# Designing an antibody Fv against Cas8c/Csd1

The target is the CRISPR-associated protein Cas8c/Csd1, subtype I-C/Dvulg, from Lachnospiraceae, possibly a single domain of it.

Target sequence: MSLNEESRNRDYLYGRLLAMADRIEYRTFDRDEDGKRVTNAKRYMNAFAQHPYQTWKVLEERIQPYLQKLDIKERNSYNKTLDEIYELFDEKEFTNNDRLEGLYLLGYHSQSYELKYRPKKAEEEKE

Starting Fv: VH: EVKLQESGGGLVQPGGSLKLSCATSGFKSRSFPSYWVRQTPEKRLEWVAYINQDDTEIYYPDTVKGRFTISRDNAKNTLYLQMSRLKSEDTAMYYCARETLAFIIGYWGQGTTVTVSS VL: DIVLTQSPSSLSASLGDTITITCHASQNISLSLSWYQQKPGNIPKLLIYKVFNHKTGVPSRFSGSGSGTGFTLTISSLQPEDIATYYCQQTLDKLLTFGGGTKLEIK

Backbone model:
């Protein structure tokens, strides 16, 4: 399942944001924590689907300590992807707090797949 | 690419009026929350007007409230600042600025100078 | 209202130095702080948002830290193009507040 990097659908884009929050936190887990901890993204997934704008404000704040723990190349890569997602949103659609419909799951799983199976390359930091 | 360009600055006497314009281009989506921000001769940065994406929330600091009016014409992709009863303290470089979802001020214009002197 | 106090107001340093600029907020703003760079004759440019996140293209020698009321911008391996005035800005609310600025010069 390939990521549609050009979709401007609100629900799809919120699904991508949820996957990013999950990945950022998960990448800070030690090996012995795998399978024992649940990320904030997974913990709040139901609330996110019901109230995406309000729940994203909480998740976005909670991922910051995890972003800070990551090395700068990985952090810059995730922030670049987040910025690309934000650029696809219309402001009115972003602030629309109505429940998400089925395309958010497609956005979530497509973004999660891309993050897990992307070929390993050093991403260049632009000066 | 997004570009912002101010115009309408100039020299004006105290008590006078000016209307600034900010032309925008390169936007892929509709309106964004926008600001007018000024930089004084002392190099201090001060916001002077805010308008949200659909013109339903408009704010001003007390220093300009009642004298400045922000507005927007989406058909022309233009943001405006109507300034009246100008004072010498209003002398500054005036920038328009656009919020992005990632940043409170994501884009700055090039600025237009307003000089208020007798 | 939130007040941001920057220090120092000016700073002179040598190429290759590491320098630190501070910003103090009059109330807890959590991580809602950005740093701007304004080179002489140019418009302000966002460097860092949410305390430590780089705007795309910002060199890694710039770093931010802090939380709550105390924040720092650090520039390591100072380069000639780093001559600028630096501003902090709170992003907690829509009523923007900027610090007074720190002018950086290379001696």
């Amino acid at each position: 399942m390939s990521l549609n990097e050009e979709s401007r659908n609100r629900d799809y884009l919120y699904g991508r944001l949820l996957a990013m929050a999950d990945r950022i936190e998960y990448r800070t887990f030690d090996r012995d924590e795998d399978g024992k901890r649940v990320t904030n993204a997974k913990r709040y997934m139901n609330a996110f689907a019901q109230h995406p704008y309000q729940t994203w404000k909480v998740l976005e704040e909670r991922i910051q300590p995890y972003l800070q723990k990551l090395d700068i190349k990985e952090r810059n890569s995730y922030n670049k992807t987040l910025d690309e997602i934000y650029e696809l949103f219309d402001e009115k659609e972003f602030t629309n707090n109505d429940r998400l419909e089925g395309l958010y799951l497609l956005g979530y799983h497509s973004q999660s797949y891309e993050l897990k199976y992307r070929p390993k390359k050093a991403e260049e930091e632009k000066e | 690419e997004v570009k912002l360009q101010e115009s309408g600055g100039g020299l004006v006497q105290p008590g006078g009026s000016l209307k600034l314009s900010c032309a925008t281009s390169g936007f892929k989506s509709r309106s964004f929350p926008s600001y007018w921000v000024r930089q004084t001769p002392e190099k201090r940065l001060e916001w002077v007007a805010y308008i949200n994406q659909d013109d339903t929330e408009i704010y001003y600091p007390d220093t300009v409230k009642g004298r400045f009016t922000i507005s927007r014409d989406n058909a022309k992709n233009t943001l405006y600042l109507q300034m009246s009863r100008l004072k010498s303290e209003d002398t500054a470089m005036y920038y328009c600025a656009r919020e992005t979802l990632a940043f409170i001020i994501g884009y700055w214009g090039q600025g237009t100078t307003v000089t208020v002197s007798s | 209202d939130i007040v941001l106090t920057q220090s120092p107001s000016s700073l002179s340093a040598s190429l290759g130095d590491t320098i630190t600029i501070t910003c103090h907020a009059s109330q807890n703003i959590s991580l809602s702080l950005s740093w701007y760079q304004q080179k002489p004759g140019n418009i302000p440019k966002l460097l860092i948002y949410k305390v430590f996140n780089h705007k795309t293209g910002v060199p890694s020698r710039f770093s931010g830290s802090g939380s709550g009321t105390g924040f720092t911008l650090t520039i390591s391996s100072l380069q000639p193009e780093d001559i600028a005035t630096y501003y902090c800005q709170q992003t907690l609310d829509k009523l923007l507040t900027f610090g007074g600025g720190t002018k950086l010069e290379i001696k």

All structures and binding outcomes here are computed, and none has been checked by experiment.

## The light-chain loops

Problem: Heavy- and light-chain residues carry the prefixes H: and L:, target residues carry none, and each chain is numbered sequentially. L:S30, in CDR-L1, only grazes E61. What does the swap L:S30Y do?

Solution: It is predicted to destabilize the complex. The tyrosine finds no steady partner, and H:L101 loses its contact with F89, so the added bulk seems to buy nothing. The parent sequence, meaning the best design so far, stays unchanged.

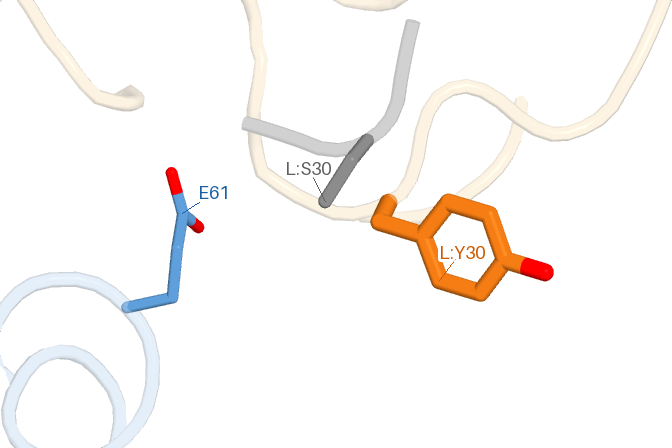
L:S30Y beside E61, with the old side chain gray, the new one orange and target residues blue. Only one of the repeated predictions is pictured each time, with dashes for its possible hydrogen bonds; the discussion ignores those that don't recur across predictions.

Problem: L:F52, in CDR-L2, lies against Q64, L67, Q68 and R75. How does L:F52L fare?

Solution: This candidate is predicted to destabilize the complex greatly, and no reliable binding pose emerges. Leucine is hydrophobic too, but probably cannot cover the same surface as the flat ring.

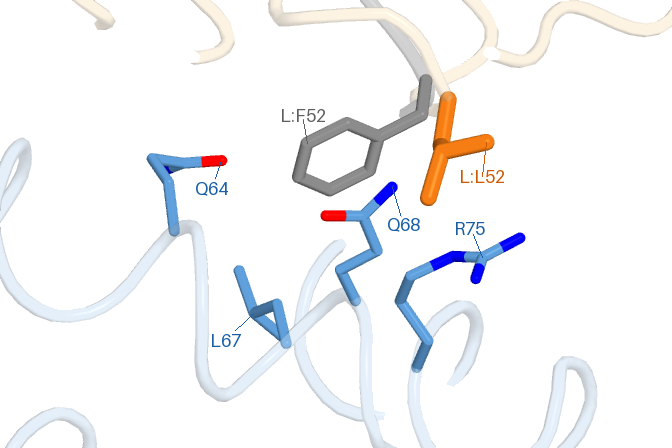
L:F52L with Q64, L67, Q68 and R75.

Problem: What if L:F52H puts a different ring against those four residues?

Solution: Again the swap is predicted to destabilize the complex severely, leaving the pose uncertain. Histidine is smaller and more polar, so aromaticity alone appears insufficient.

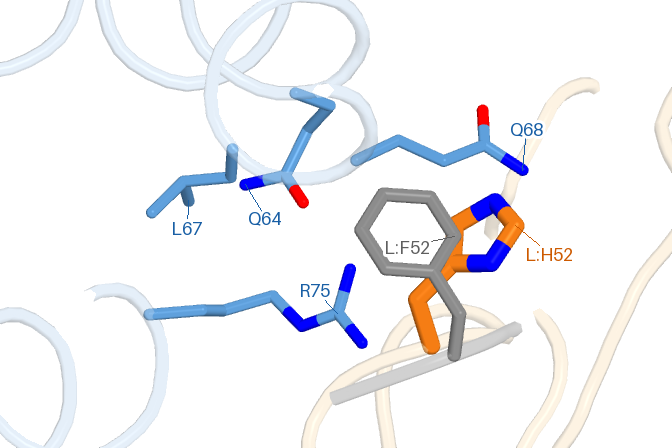
L:F52H, overlaid on the parent's pose, with Q64, L67, Q68 and R75.

Problem: H:D54, in CDR-H2, has no steady target contact. What happens when H:D54Q accompanies L:F52N, which replaces the same four-residue contact?

Solution: The pair is predicted to destabilize the complex sharply, with no trustworthy pose. Losing the phenyl ring is a plausible cause, although the two effects cannot be separated.

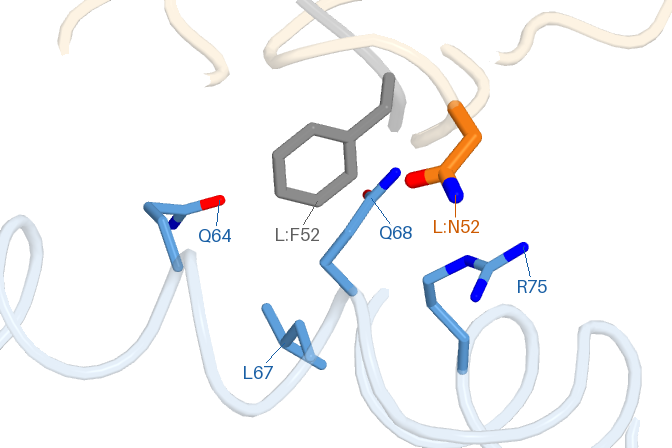
L:F52N with Q64, L67, Q68 and R75.

## The heavy chain and the Y86–T95 stretch

Problem: H:L101, in CDR-H3, nestles against Y86, F89 and F94. What follows from H:L101M?

Solution: Predicted stability is essentially unchanged. Methionine keeps all three aromatic partners and reaches E91, while H:Q53 picks up T95. The patch seems to accept either aliphatic side chain, and the parent sequence retains leucine.

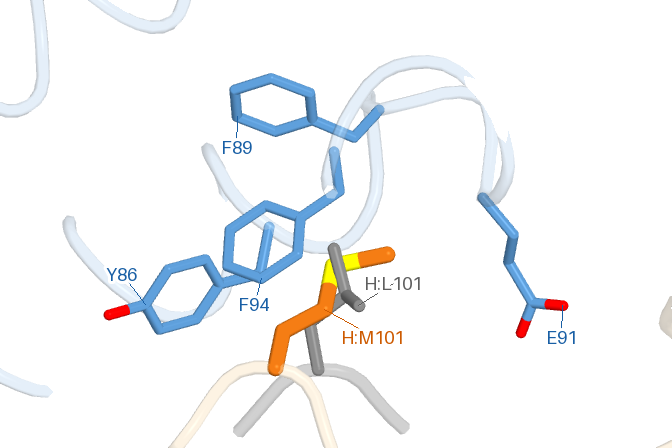
H:L101M with Y86, F89, E91 and F94.

Problem: H:Q53, in CDR-H2, rests on E91, and H:A102, in CDR-H3, brushes Y86. What do H:Q53F and H:A102P do together?

Solution: They are predicted to destabilize the complex. The phenylalanine contacts E91 and K92, the proline has no steady partner, and the pose shifts, with H:L101 losing F89 and F94. Proline may constrain the loop awkwardly, but neither swap is tested alone.

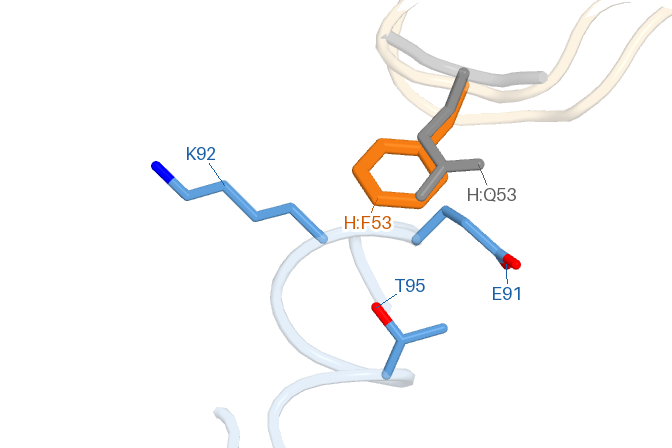
H:Q53F with E91, K92 and T95.

Problem: H:P33, in CDR-H1, also sits against E91. What is the effect of H:P33W?

Solution: The model predicts that it destabilizes the complex. A backbone hydrogen bond to E91 replaces the packing, and may not make up for the fit and rigidity of proline.

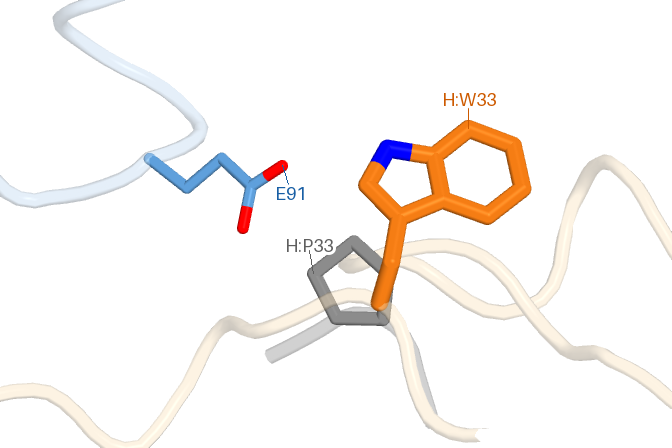
H:P33W beside E91.

## Around CDR-L2 and CDR-H3

Problem: How does L:F52Q compare with the phenylalanine that spans Q64, L67, Q68 and R75?

Solution: It is predicted to destabilize the complex, though less than the other candidates altered here. Glutamine hydrogen-bonds to Q68 and packs against Q68 and R75, but gives up Q64 and L67, while H:L101 loses F89. The polar bond may partly offset the missing ring.

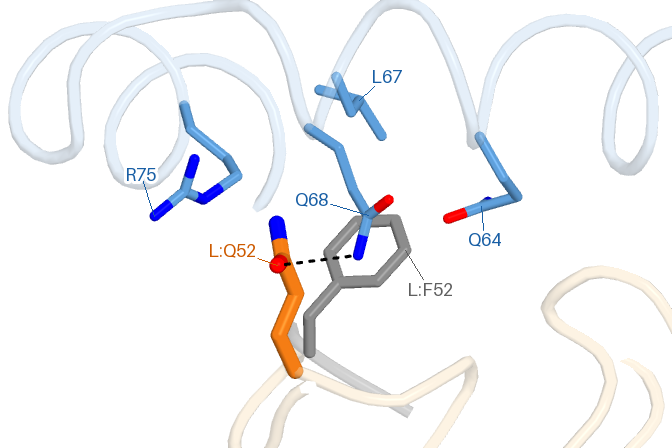
L:F52Q with Q64, L67, Q68 and R75.

Problem: H:A102 makes only glancing contact with Y86. What does H:A102D bring?

Solution: It is predicted to destabilize the complex drastically, and no dependable pose is found. The new carboxylate would lie in the vicinity of E60 and D83, so charge repulsion is a likely reason.

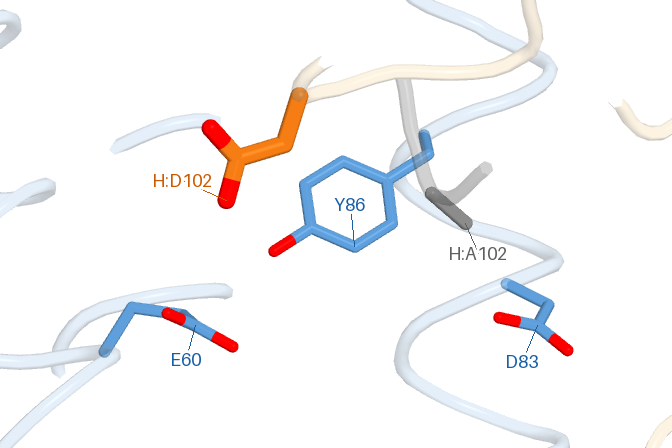
H:A102D, overlaid on the parent's pose, with E60, D83 and Y86.

Problem: H:T100, in the same loop, has no steady target contact. What does H:T100R do?

Solution: This swap is predicted to stabilize the complex, and the candidate becomes the parent sequence. Arginine forms a salt bridge with D83 and packs against Y86, probably because it offers both reach and a complementary charge.

The pose shifts as well. H:S31 gains K92, H:Q53 gains T95, and H:L101 exchanges Y86 and F89 for W56, while L:L31 loosens from Q64.

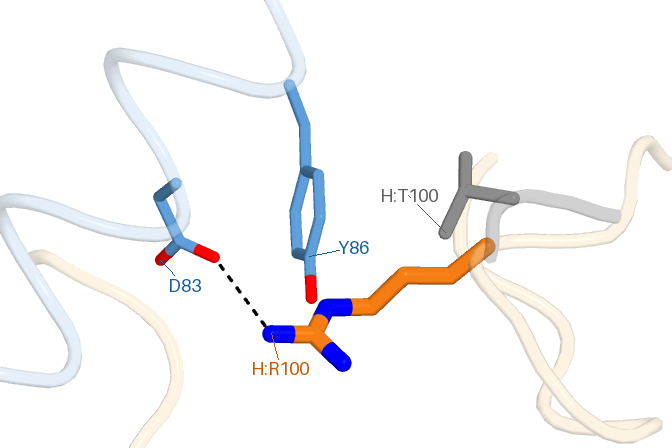
H:T100R with D83 and Y86, the earlier binder overlaid on the new pose.

Problem: In this parent sequence, the framework residue L:Y49 hydrogen-bonds to N79. How does L:Y49N fare?

Solution: The change is predicted to destabilize the complex greatly, and the binder has no convincing placement. Asparagine can form hydrogen bonds, but is probably too short to stand in for tyrosine.

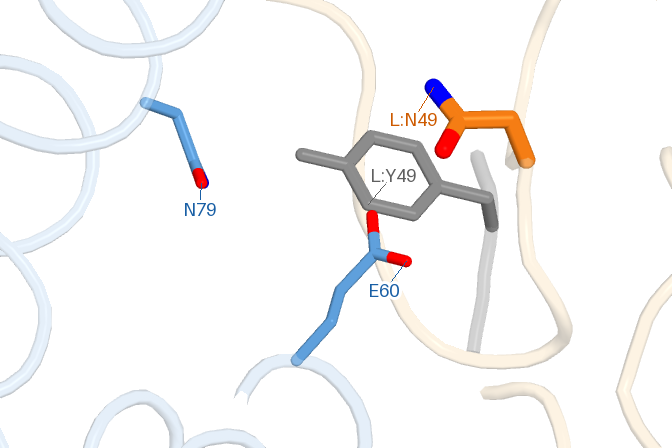
L:Y49N with E60 and N79.

## Contacts across both chains

Problem: H:R30, in CDR-H1, now forms a salt bridge with E91, while L:L31, in CDR-L1, skims Q64. What comes of H:R30S with L:L31I?

Solution: Together they are predicted to destabilize the complex severely. Serine only grazes D90, and isoleucine only grazes E61. In a shifted pose, H:S31 loses K92 and T95, and H:F32 trades F94 for E87. H:P33 packing on E91 and a salt bridge from H:D54 to K92 apparently fail to compensate. The missing arginine may matter, but its share is unknown.

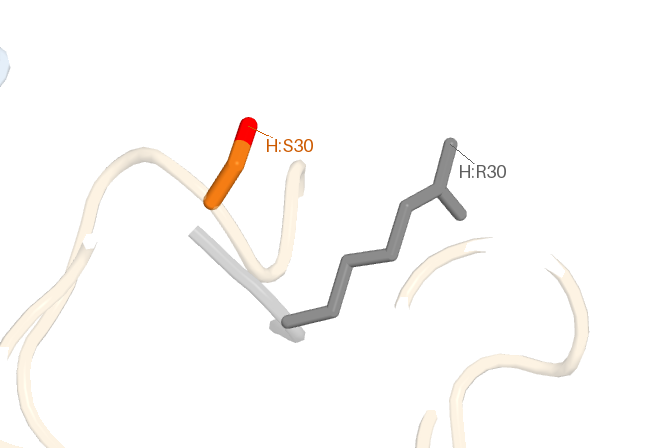
H:R30S, the parent overlaid on the new pose, with no target residue close enough to draw.

Problem: Neither H:A102 nor L:L95, in CDR-L3, steadily touches the target in the parent sequence. What do H:A102P and L:L95R do?

Solution: The candidate is predicted to destabilize the complex. Neither new residue finds a partner, yet the pose moves. H:P33 gains E91, H:L101 gains Y86 and L:H54 gains I72, while H:S31 loses K92 and T95 and H:F32 loses F94. The effect seems indirect, and the contacts do not single out either swap.

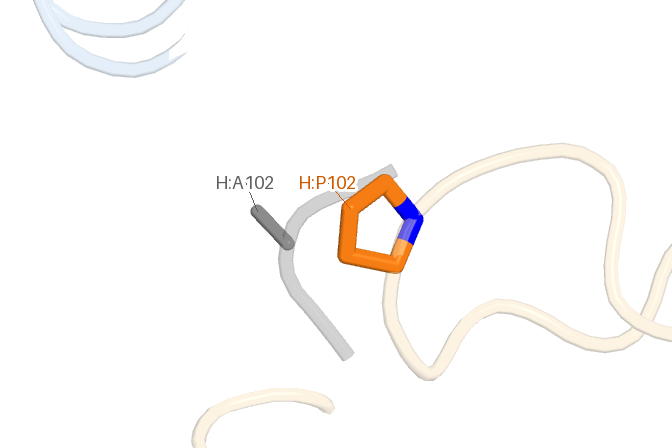
H:A102P, with no target residue close enough to draw.

Problem: L:L31 lightly touches Q64, and L:K55, in CDR-L2, lightly touches D83. What happens with L:L31T and L:K55H?

Solution: These swaps are predicted to destabilize the complex by a wide margin. Histidine hydrogen-bonds to D83, threonine has no steady contact, and the binder adopts a different pose. The new bond evidently does not offset the wider change, whose cause is unclear.

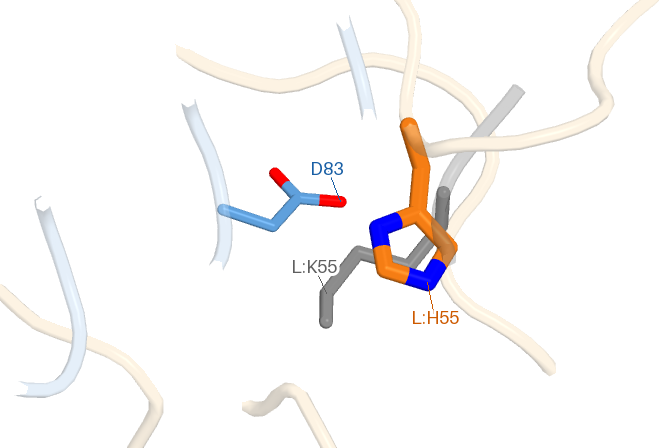
L:K55H beside D83.

Problem: H:Q53 now rests on T95, and L:K55 sits at the margin of D83. What is the result of H:Q53F with L:K55Q?

Solution: The combination is predicted to stabilize the complex, and both swaps enter the parent sequence. Phenylalanine packs against E91 and K92, plausibly along their aliphatic stems, while glutamine still only brushes D83.

As the pose shifts, CDR-H1 gains hydrogen bonds involving backbone atoms: H:K28 to R8, H:R30 to D90 and H:S31 to E91. H:S31 gives up K92 and T95, and H:F32 gives up F94. Neither swap can take sole credit, especially as H:Q53F also appears in an earlier candidate with the opposite outcome.

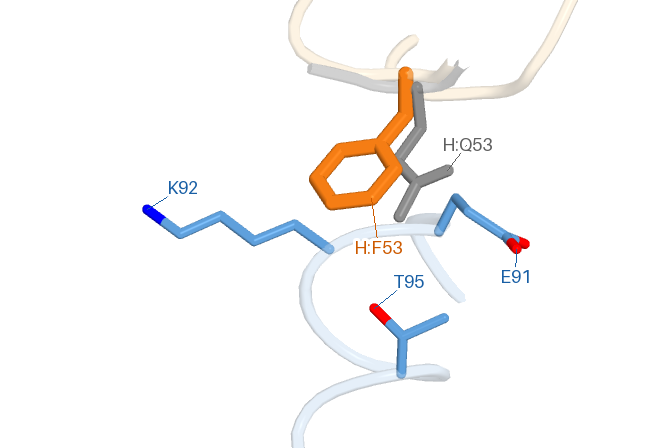
H:Q53F with E91, K92 and T95, the earlier binder overlaid on the new pose.

Problem: H:K28, in CDR-H1, has that backbone hydrogen bond to R8, while H:A102 lacks a steady partner. What do H:K28T and H:A102L do?

Solution: The prediction is that they destabilize the complex. Leucine reaches E60 and F94, but threonine makes no steady contact. The H:R30–D90 and H:S31–E91 bonds disappear, as does a salt bridge from H:R98 to E87. Those losses probably outweigh the added packing, whichever swap causes them.

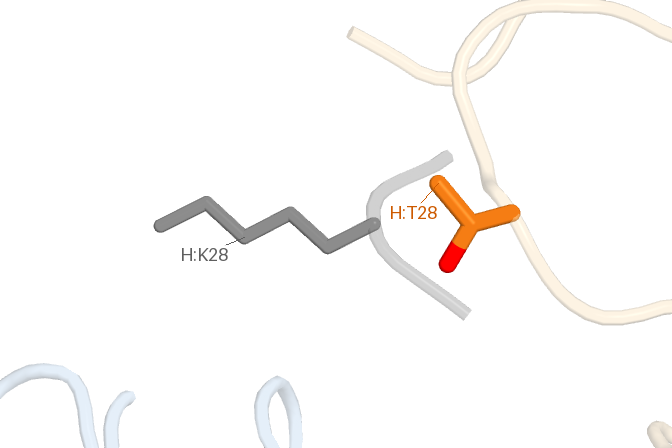
H:K28T, the parent overlaid on the new pose, with no target residue close enough to draw.

## What the target wants

The best design carries H:T100R, H:Q53F and L:K55Q. Relative to the start, these swaps are predicted to stabilize the complex greatly, and the interface is modelled with confidence.

Final Fv: VH: EVKLQESGGGLVQPGGSLKLSCATSGFKSRSFPSYWVRQTPEKRLEWVAYINFDDTEIYYPDTVKGRFTISRDNAKNTLYLQMSRLKSEDTAMYYCARERLAFIIGYWGQGTTVTVSS VL: DIVLTQSPSSLSASLGDTITITCHASQNISLSLSWYQQKPGNIPKLLIYKVFNHQTGVPSRFSGSGSGTGFTLTISSLQPEDIATYYCQQTLDKLLTFGGGTKLEIK

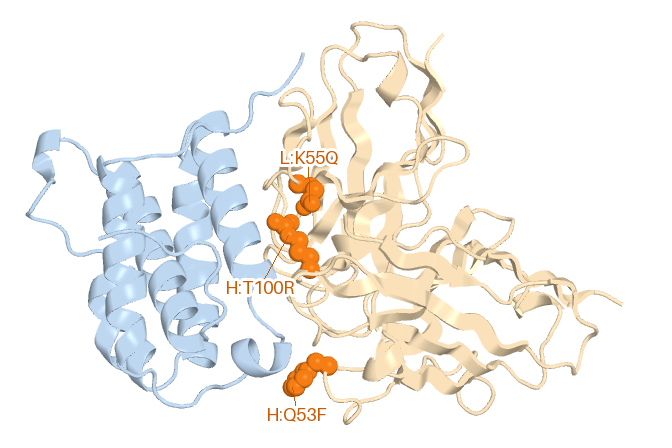
The final complex, with the target pale blue, the binder pale orange and side chains that differ from the start as orange spheres.

On the light chain, the predictions favor a broad, nonpolar ring at L:F52, covering Q64, L67, Q68 and R75, and tyrosine over asparagine at L:Y49. Nearby, L:K50 pairs with E60, L:N53 hydrogen-bonds to Q64 and N79, and L:H54 packs against I72, although no swap tests these three.

In CDR-H3, they favor a long, positive side chain at H:R100, facing D83, and leucine or methionine at position 101, against Y86 and F94. H:R98 and H:Y107 engage E87. Around F89–K92, the favored arrangement combines hydrogen bonds from H:S29, H:R30 and H:S31 with packing by H:P33 and H:F53, the latter supported only alongside L:K55Q.

The predictions argue against smaller or more polar replacements for L:F52, and against bulky aromatics at L:S30 or H:P33. They also favor leaving H:A102 alone: aspartate is strongly disfavored, and the paired swaps that include proline or leucine there are all predicted to destabilize the complex.